Biochemist: The target is a dinitrogenase iron-molybdenum cofactor biosynthesis domain-containing protein from a Deltaproteobacteria bacterium.

Target sequence: MSKIAVPLFEDRVSPHFGTSRTMLLATVDHGAIQNEAIWEVGGNGPMEMARHLVSLGIQFLICGGIHRPYKDWLTRNGITVIENQKGKAKEVIRKWLQDRPSVVDPGPRNGKGEESGKRRKSIDEGRQKEIIR

Starting nanobody, numbered sequentially along the chain: QVQLAETGGGLVQPGGARTLSCAASESISSLEFIGWYRQAPGKPRELVAEIYSDGKTFYGDSLKGRFTISRDNAANTVNLQMNNLAPEDTALYYCNAGLLRNNYFREYWGQGTQVTVSS

Co-folded model of the target and the binder:
């Protein structure tokens, strides 16, 4: 089961990552969308969006344009960025699912909600944090 | 609806320390994140610190090493320990949290508490 996010403009992929007011959050399994949620973005800028994506355990960001520092930060924190996408968000997701292997992390995940006993070091990690969800 | 209430603001001497607390109307374990932003007059609001449900923390770039965020589950609060305060830390400090419920992820804000650092 994989977690994906899509910045939205109405029901379409937003042209720009950092300016979306809403984000589609979805889980996918066996080539299909299993669950969805809408994130009403808080308006504190693209780094807030990026931190939330990492902490929500998003694995893939499917977006339109994205400024390079944000893409680099997300990538360093374990998010695969699929940029330059356009069209209706769910159609883009379904096409992306058809074009990818169905196996990204096929085994059962024993880290329910990210191992509750795991602590992330917050001290002095800067932009080199190792992020595990 | 999540209600957030900040306490612990006030006047503090340069070099001093202060702890801010944020009480939440929801269990803090049900929030996706809870943390602090601050805004000085004429400046944009900036991240101070936040802690996520998995225990991951983030700090503002210029604040690392002086400020520490922590949960107090018994009190149902999130605390910000601020050390070695300087006049540039003078700001209105806001508690901020996010909740994923009923297929919506929404953010909430407290009213803020003023911290003033003066000689």
């Amino acid at each position: 089961m994989s977690k994906i996010a899509v910045p939205l403009f109405e029901d379409r992929v937003s042209p720009h990552f950092g300016t979306s007011r809403t984000m589609l959050l979805a889980t996918v399994d066996h080539g299909a969308i299993q669950n969805e949620a809408i994130w009403e973005v808080g308006g504190n800028g693209p780094m807030e969006m990026a931190r939330h994506l990492v902490s929500l355990g998003i694995q893939f960001l499917i977006c339109g344009g994205i400024h390079r520092p944000y893409k680099d930060w997300l990538t360093r924190n374990g998010i695969t960025v699929i940029e330059n996408q356009k069209g209706k968000a769910k159609e883009v997701i379904r096409k992306w699912l058809q074009d990818r292997p169905s196996v990204v992390d096929p085994g059962p995940r024993n880290g329910k909600g990210e191992e509750s006993g795991k602590r992330r070091k917050s001290i002095d990690e800067g932009r080199q944090k190792e992020i595990i969800r | 609806q999540v209600q957030l209430a900040e306490t612990g603001g006030g006047l503090v001497q340069p070099g001093g320390a202060r702890t801010l607390s944020c009480a939440a109307s929801e269990s803090i374990s049900s929030l996706e994140f809870i943390g602090w932003y601050r805004q000085a007059p004429g400046k944009p609001r900036e991240l101070v610190a936040e802690i996520y449900s998995d225990g991951k923390t983030f700090y503002g770039d210029s604040l690392k090493g002086r400020f520490t965020i922590s949960r107090d589950n018994a009190a149902n609060t999130v605390n910000l320990q601020m050390n070695n305060l300087a006049p540039e830390d003078t700001a209105l400090y806001y508690c901020n949290a996010g909740l994923l419920r009923n297929n919506y992820f929404r953010e909430y804000w407290g009213q803020g508490t003023q911290v003033t650092v003066s000689s």

All structures here are modelled, and the effects on binding are predicted from them, not measured.

The first round changes E to I at position 32 and F to I at position 33 in CDR1, and R to Y at position 106 in CDR3. What happens?

Structural biologist: Predicted binding is much weaker. Originally, binder E32 rests against target L56, F33 lies on target H52, and R106 forms a salt bridge with target E40. The variant cannot be placed reliably. Losing the ring or the charge pair could matter, but their effects are not separated. The starting design remains the incumbent.

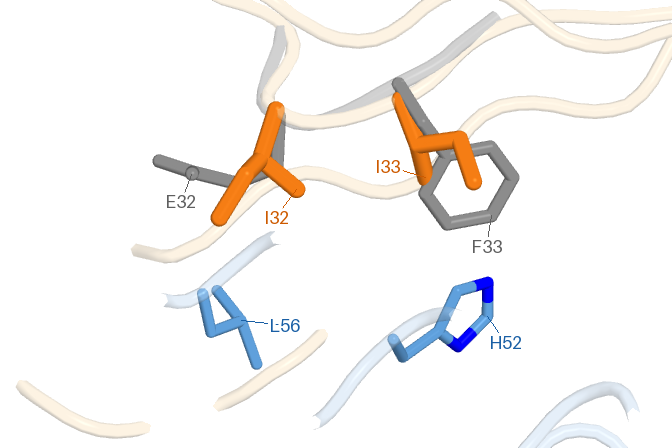
E to I at position 32 and F to I at position 33 are overlaid on the earlier pose, with old side chains gray, new ones orange, and target H52 and L56 blue. Only one of the repeated predictions is pictured each time, with dashes for its possible hydrogen bonds; some don't hold up in repeat predictions, and the text doesn't count them.

Biochemist: What about E to Y at position 50 and K to V at position 56, in CDR2?

Structural biologist: The pair is predicted to be strongly deleterious, with no dependable pose. In the incumbent, E50 pairs with target R51, while K56 only grazes target V54 and S55. Tyrosine cannot replace that salt bridge, making position 50 the likelier cause.

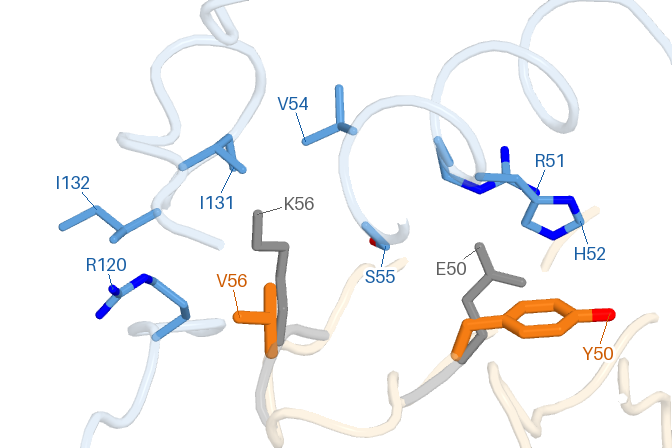
E to Y at position 50 and K to V at position 56 are overlaid on the earlier pose near target R51, V54 and S55.

Biochemist: And E to N at position 32 with K to R at position 56?

Structural biologist: Predicted binding is improved, and this becomes the incumbent. N32 only brushes target S55 and L56, and R56 skims target V54 and N77, which explains little. The pose also moves: binder Y52 leaves target H52 to lie against V54 and hydrogen-bond to the R51 backbone, while binder F33 gains target S55. The benefit may come from this reseating along the helix.

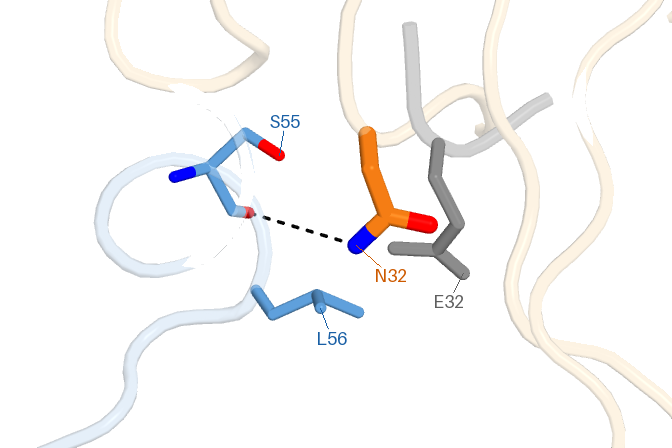
E to N at position 32 is shown beside target S55 and L56.

Biochemist: Next come F to E at position 58 in CDR2, and N to E at position 103 and Y to M at position 104 in CDR3.

Structural biologist: Predicted binding is greatly reduced. The incumbent's F58 covers target R51 and W73, its N103 meets target A37 and the I38 backbone, and its Y104 leans on I38. No trustworthy pose emerges for the variant. It removes aromatic surface and puts an acid near the target's already acidic strand, either of which might hurt.

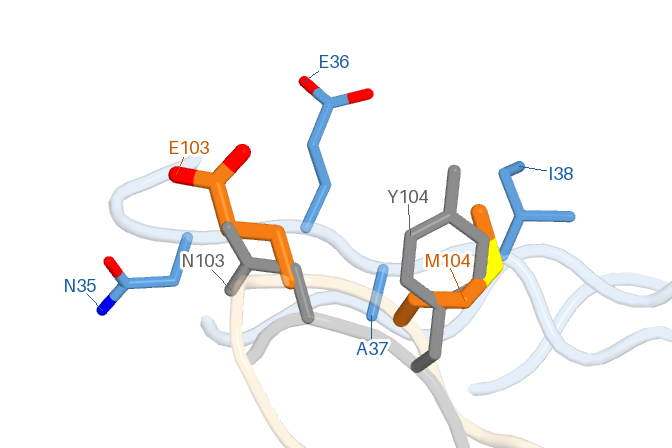
N to E at position 103 and Y to M at position 104 appear with target N35 through I38.

Biochemist: How do S to G at position 53 and F to V at position 58 fare?

Structural biologist: They are predicted to be deleterious. Neither serine nor glycine at CDR2 position 53 keeps a steady contact. The pose shifts, and V58 hardly reaches target R51 and misses W73. Valine is probably too short to replace the ring, though glycine could also loosen the loop.

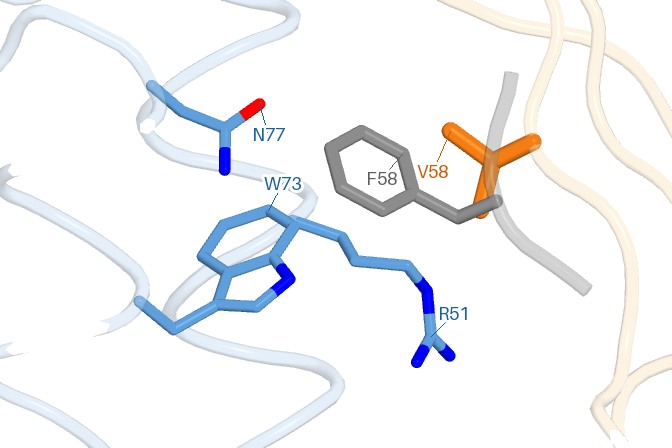
F to V at position 58 is shown with target R51, W73 and N77.

Biochemist: What of N to E at position 32, Y to R at position 104 and E to Q at position 107?

Structural biologist: Predicted binding is stronger, so all three carry forward. E32 settles back onto target L56. In CDR3, R104 trades tyrosine's contact with target I38 for a salt bridge with E40. Q107 only lightly touches target E48 and H52, but removes a negative charge that sat close to E48. Binder E50 also gains a hydrogen bond to target H52. Better charge matching plausibly explains the combined gain.

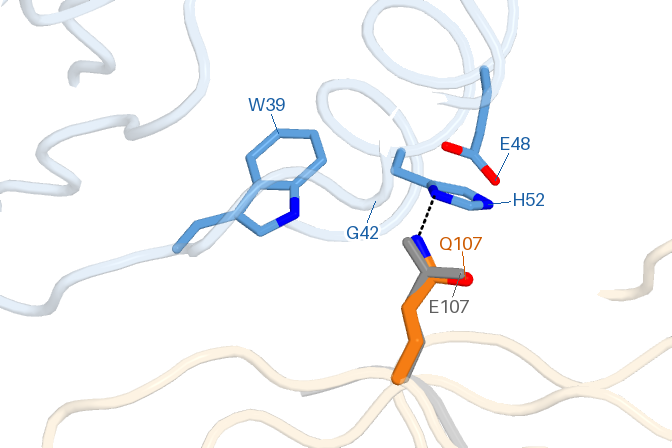
E to Q at position 107 appears among target W39, G42, E48 and H52.

Biochemist: Then R to S at position 56 with N to G at position 103?

Structural biologist: This round leaves predicted binding far weaker. G103 keeps the backbone hydrogen bond to target I38 but gives up asparagine's packing against E36 and A37. S56 meets target R119 in a shifted pose, and binder Y52 loses its hold on target R51. New CDR3 contacts with target E40 apparently do not compensate.

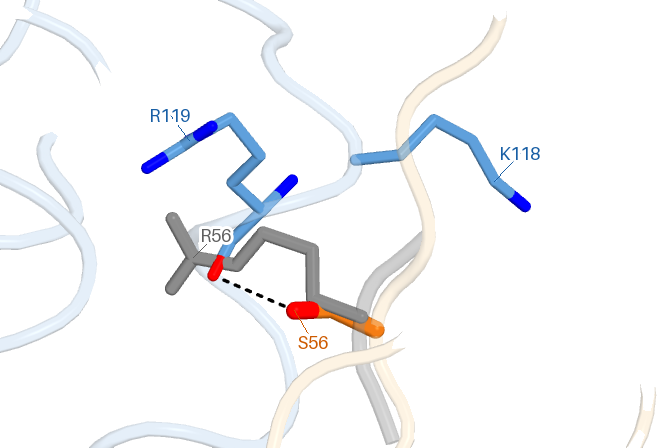
R to S at position 56 is shown near target K118 and R119, with the old binder overlaid on the new pose.

Biochemist: What follows from E to I at position 50, N to R at position 103 and R to V at position 104?

Structural biologist: The set is predicted to be highly deleterious, and its placement is uncertain. It removes the charges that pair binder E50 with target R51 and binder R104 with target E40. It also puts a long side chain where N103 fits against the target strand. Any of these could contribute.

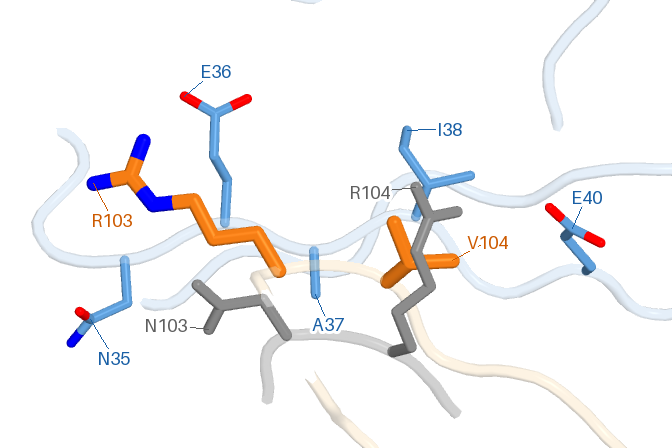
N to R at position 103 and R to V at position 104 appear beside target E36, A37, I38 and E40.

Biochemist: And F to V at position 33 with R to K at position 104?

Structural biologist: Predicted binding is sharply reduced, with no reliable pose. Lysine keeps the charge that R104 offers target E40, whereas valine lacks the broad face F33 lays on target H52 and S55. That points tentatively to position 33, although lysine's shorter reach may matter too.

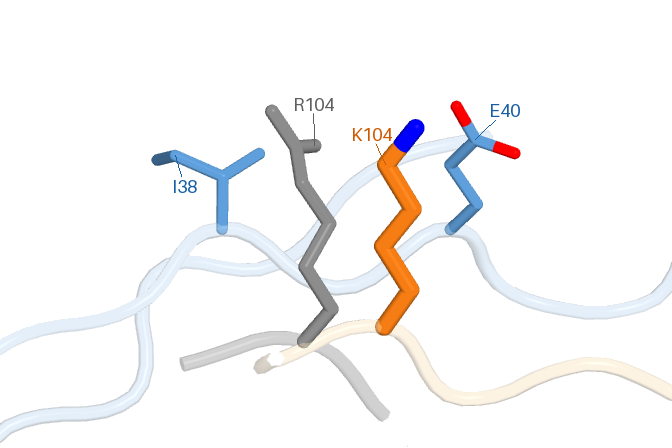
R to K at position 104 is shown with target I38 and E40.

Biochemist: How about F to D at position 58 and L to W at position 100, the latter in CDR3?

Structural biologist: Much weaker binding is predicted. D58 forms a salt bridge with target R51 but loses the packing on W73. W100 lies against target L25 and A37, whereas leucine met L56. As the pose moves, binder Y52 loses target R51 and binder F33 loses target S55. A new charge pair need not outweigh disturbed packing.

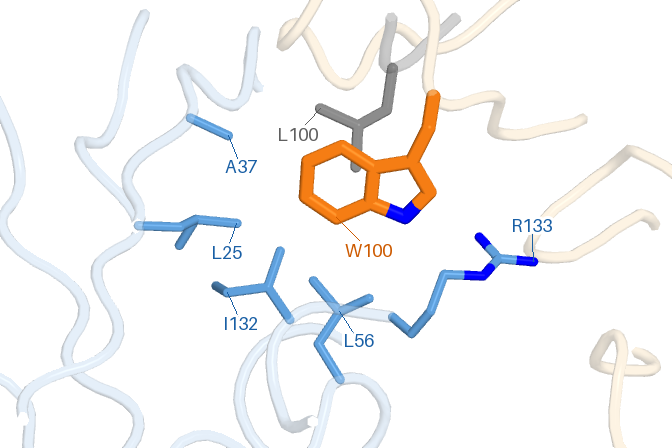
L to W at position 100 appears with target L25, A37 and L56.

Biochemist: What do Y to Q at position 52 and R to Q at position 56 do?

Structural biologist: They reduce predicted binding greatly. Q52 retains the hydrogen bond to the target R51 backbone and contact with S55, but not tyrosine's packing on R51 and V54. Q56 meets target R120 in an altered pose. This suggests that the ring matters beyond the hydrogen bond, though it is not tested alone.

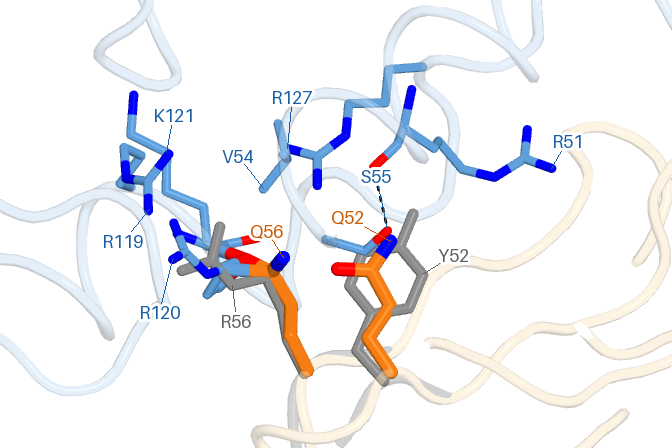
Y to Q at position 52 and R to Q at position 56 appear near target R51, V54, S55 and R120, with the old binder overlaid on the new pose.

Biochemist: Now take E to R at position 32, R to H at position 56 and Q to N at position 107.

Structural biologist: Together they are predicted to be severely deleterious. In the incumbent, E32 lies on target L56, while R56 and Q107 make only glancing contacts. The variant has no credible pose, and those modest contacts do not explain so large a loss.

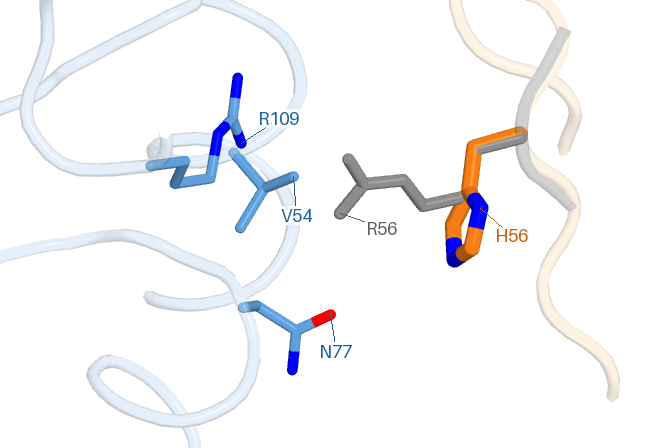
R to H at position 56 is overlaid on the earlier pose near target V54 and N77.

Biochemist: What about F to M at position 58 with F to Y at position 105 in CDR3?

Structural biologist: Predicted binding is far weaker. M58 keeps target R51 but loses W73. Y105 preserves phenylalanine's backbone bond to target I38 and its packing on W39 and L56, yet the pose shifts and binder Y52 parts from target R51. Either the missing ring at 58 or a hydroxyl in a largely hydrophobic site could be responsible.

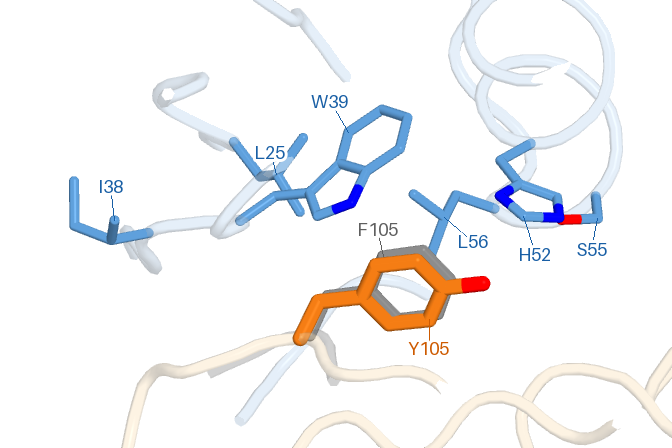
F to Y at position 105 is shown among target I38, W39, H52 and L56.

Biochemist: And E to N at position 32 with Q to Y at position 107?

Structural biologist: This pair is predicted to be beneficial and gives the new incumbent. Where glutamine made only light contact, Y107 fits against target W39, G42 and H52 and hydrogen-bonds to W39 and H52. A ring with a polar tip seems well suited to these aromatic, hydrogen-bonding neighbours. In the adjusted pose, N32 exchanges glutamate's contact with target L56 for packing on S55 and a bond to its backbone, so both substitutions may help.

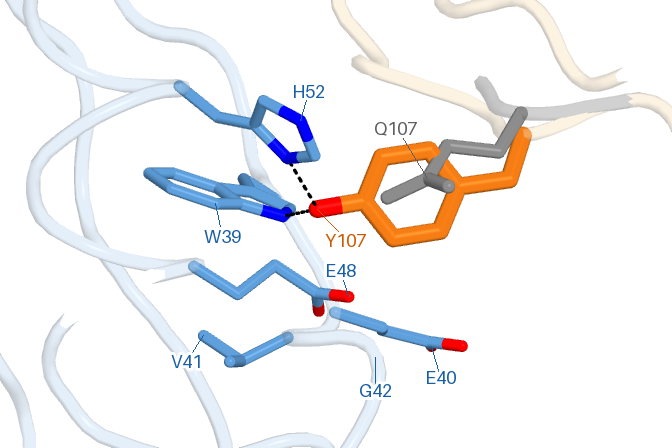
Q to Y at position 107 appears near target W39, G42 and H52, with the old binder overlaid on the new pose.

Biochemist: What happens with N to R at position 32 and D to A at position 54?

Structural biologist: Predicted binding is heavily reduced, and no pose is convincing. Arginine may not reproduce N32's close fit to target S55. Binder D54, in CDR2, has no persistent target contact, so any effect there may involve loop shape or overall charge.

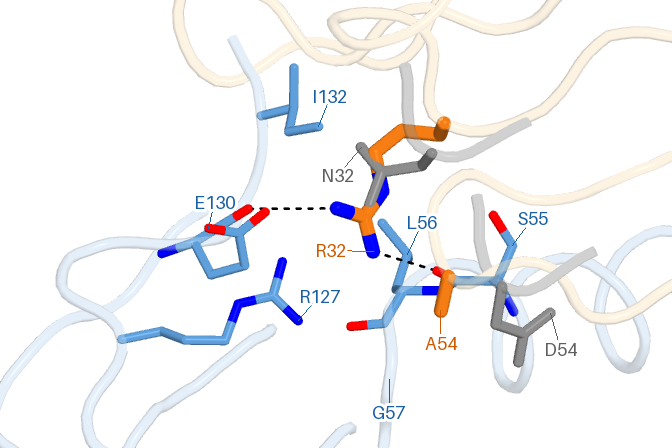
N to R at position 32 and D to A at position 54 are shown with target S55, L56 and G57.

Biochemist: How about N to K at position 32, Y to H at position 52 and R to Q at position 104?

Structural biologist: The prediction is for much weaker binding. K32 touches target S55 and L56 without the backbone hydrogen bond. The binder's new histidine loses target V54 and the bond to the R51 backbone, and Q104 forfeits the salt bridge to target E40. Hydrogen bonds gained elsewhere in the shifted pose seem insufficient to offset this.

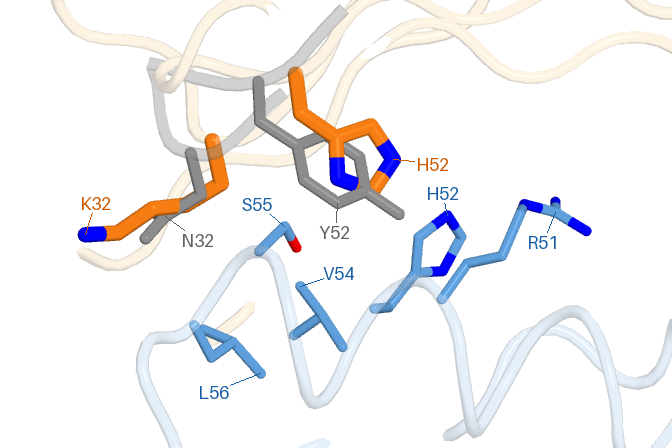
N to K at position 32 and Y to H at position 52 appear beside target R51, V54, S55 and L56.

Biochemist: And N to E at position 32 with F to Y at position 105?

Structural biologist: These are predicted to be strongly deleterious. E32 returns to target L56, giving up the bond to S55. Y105 adds contacts with target L25, E40 and H52, but the binder moves, and its Y52 loses target V54 and the R51 backbone bond. Extra contacts at one position may come at the expense of the fit along the helix.

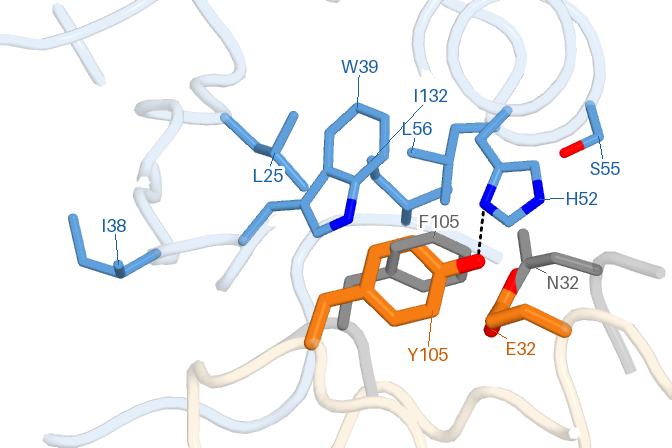
N to E at position 32 and F to Y at position 105 are shown with target L25, W39, H52, S55 and L56.

Biochemist: Which design is best overall?

Structural biologist: The incumbent from round fourteen, whose predicted binding is far stronger than the start's and whose interface is modelled with confidence. It carries E to N at position 32, K to R at position 56, Y to R at position 104 and E to Y at position 107.

Its sequence: QVQLAETGGGLVQPGGARTLSCAASESISSLNFIGWYRQAPGKPRELVAEIYSDGRTFYGDSLKGRFTISRDNAANTVNLQMNNLAPEDTALYYCNAGLLRNNRFRYYWGQGTQVTVSS

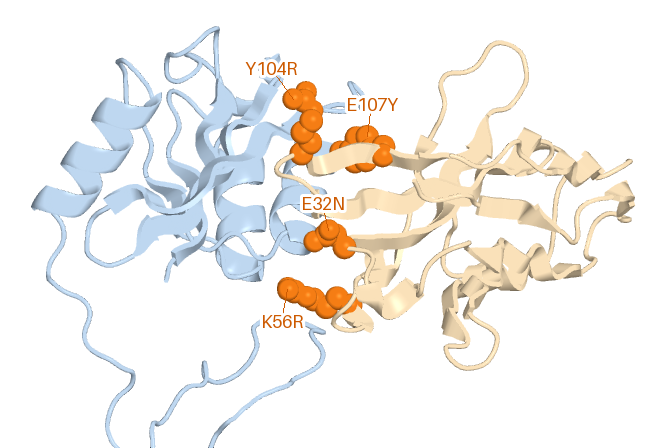
The whole complex shows the target in pale blue and the binder in pale orange, with side chains that differ from the start as orange spheres.

Biochemist: So what does this target want from a binder?

Structural biologist: The substitutions come in groups, so individual preferences are inferences. Along the target helix, the predictions favor aromatic binder residues: F33 against H52 and S55, Y52 across R51, V54 and S55, and F58 over R51 and nearby W73. They also favor an acid at binder position 50 for target R51 and, alongside Y107, a small amide at 32 for the target S55 backbone. Framework Y37 and L47 also contact target R51 but are never varied.

In CDR3, they favor N103 and F105 pairing their backbones with target I38, hydrophobic L100 and F105 against target L56, arginine at 104 for target E40, and tyrosine at 107 for target W39 and H52.

They argue against an acid near target E48, smaller side chains at binder positions 33, 52 and 58, a positive charge at 32, tyrosine at 105, and losing the salt bridges from 50 or 104. New contacts are repeatedly a poor trade when binder Y52 loses its fit on the helix.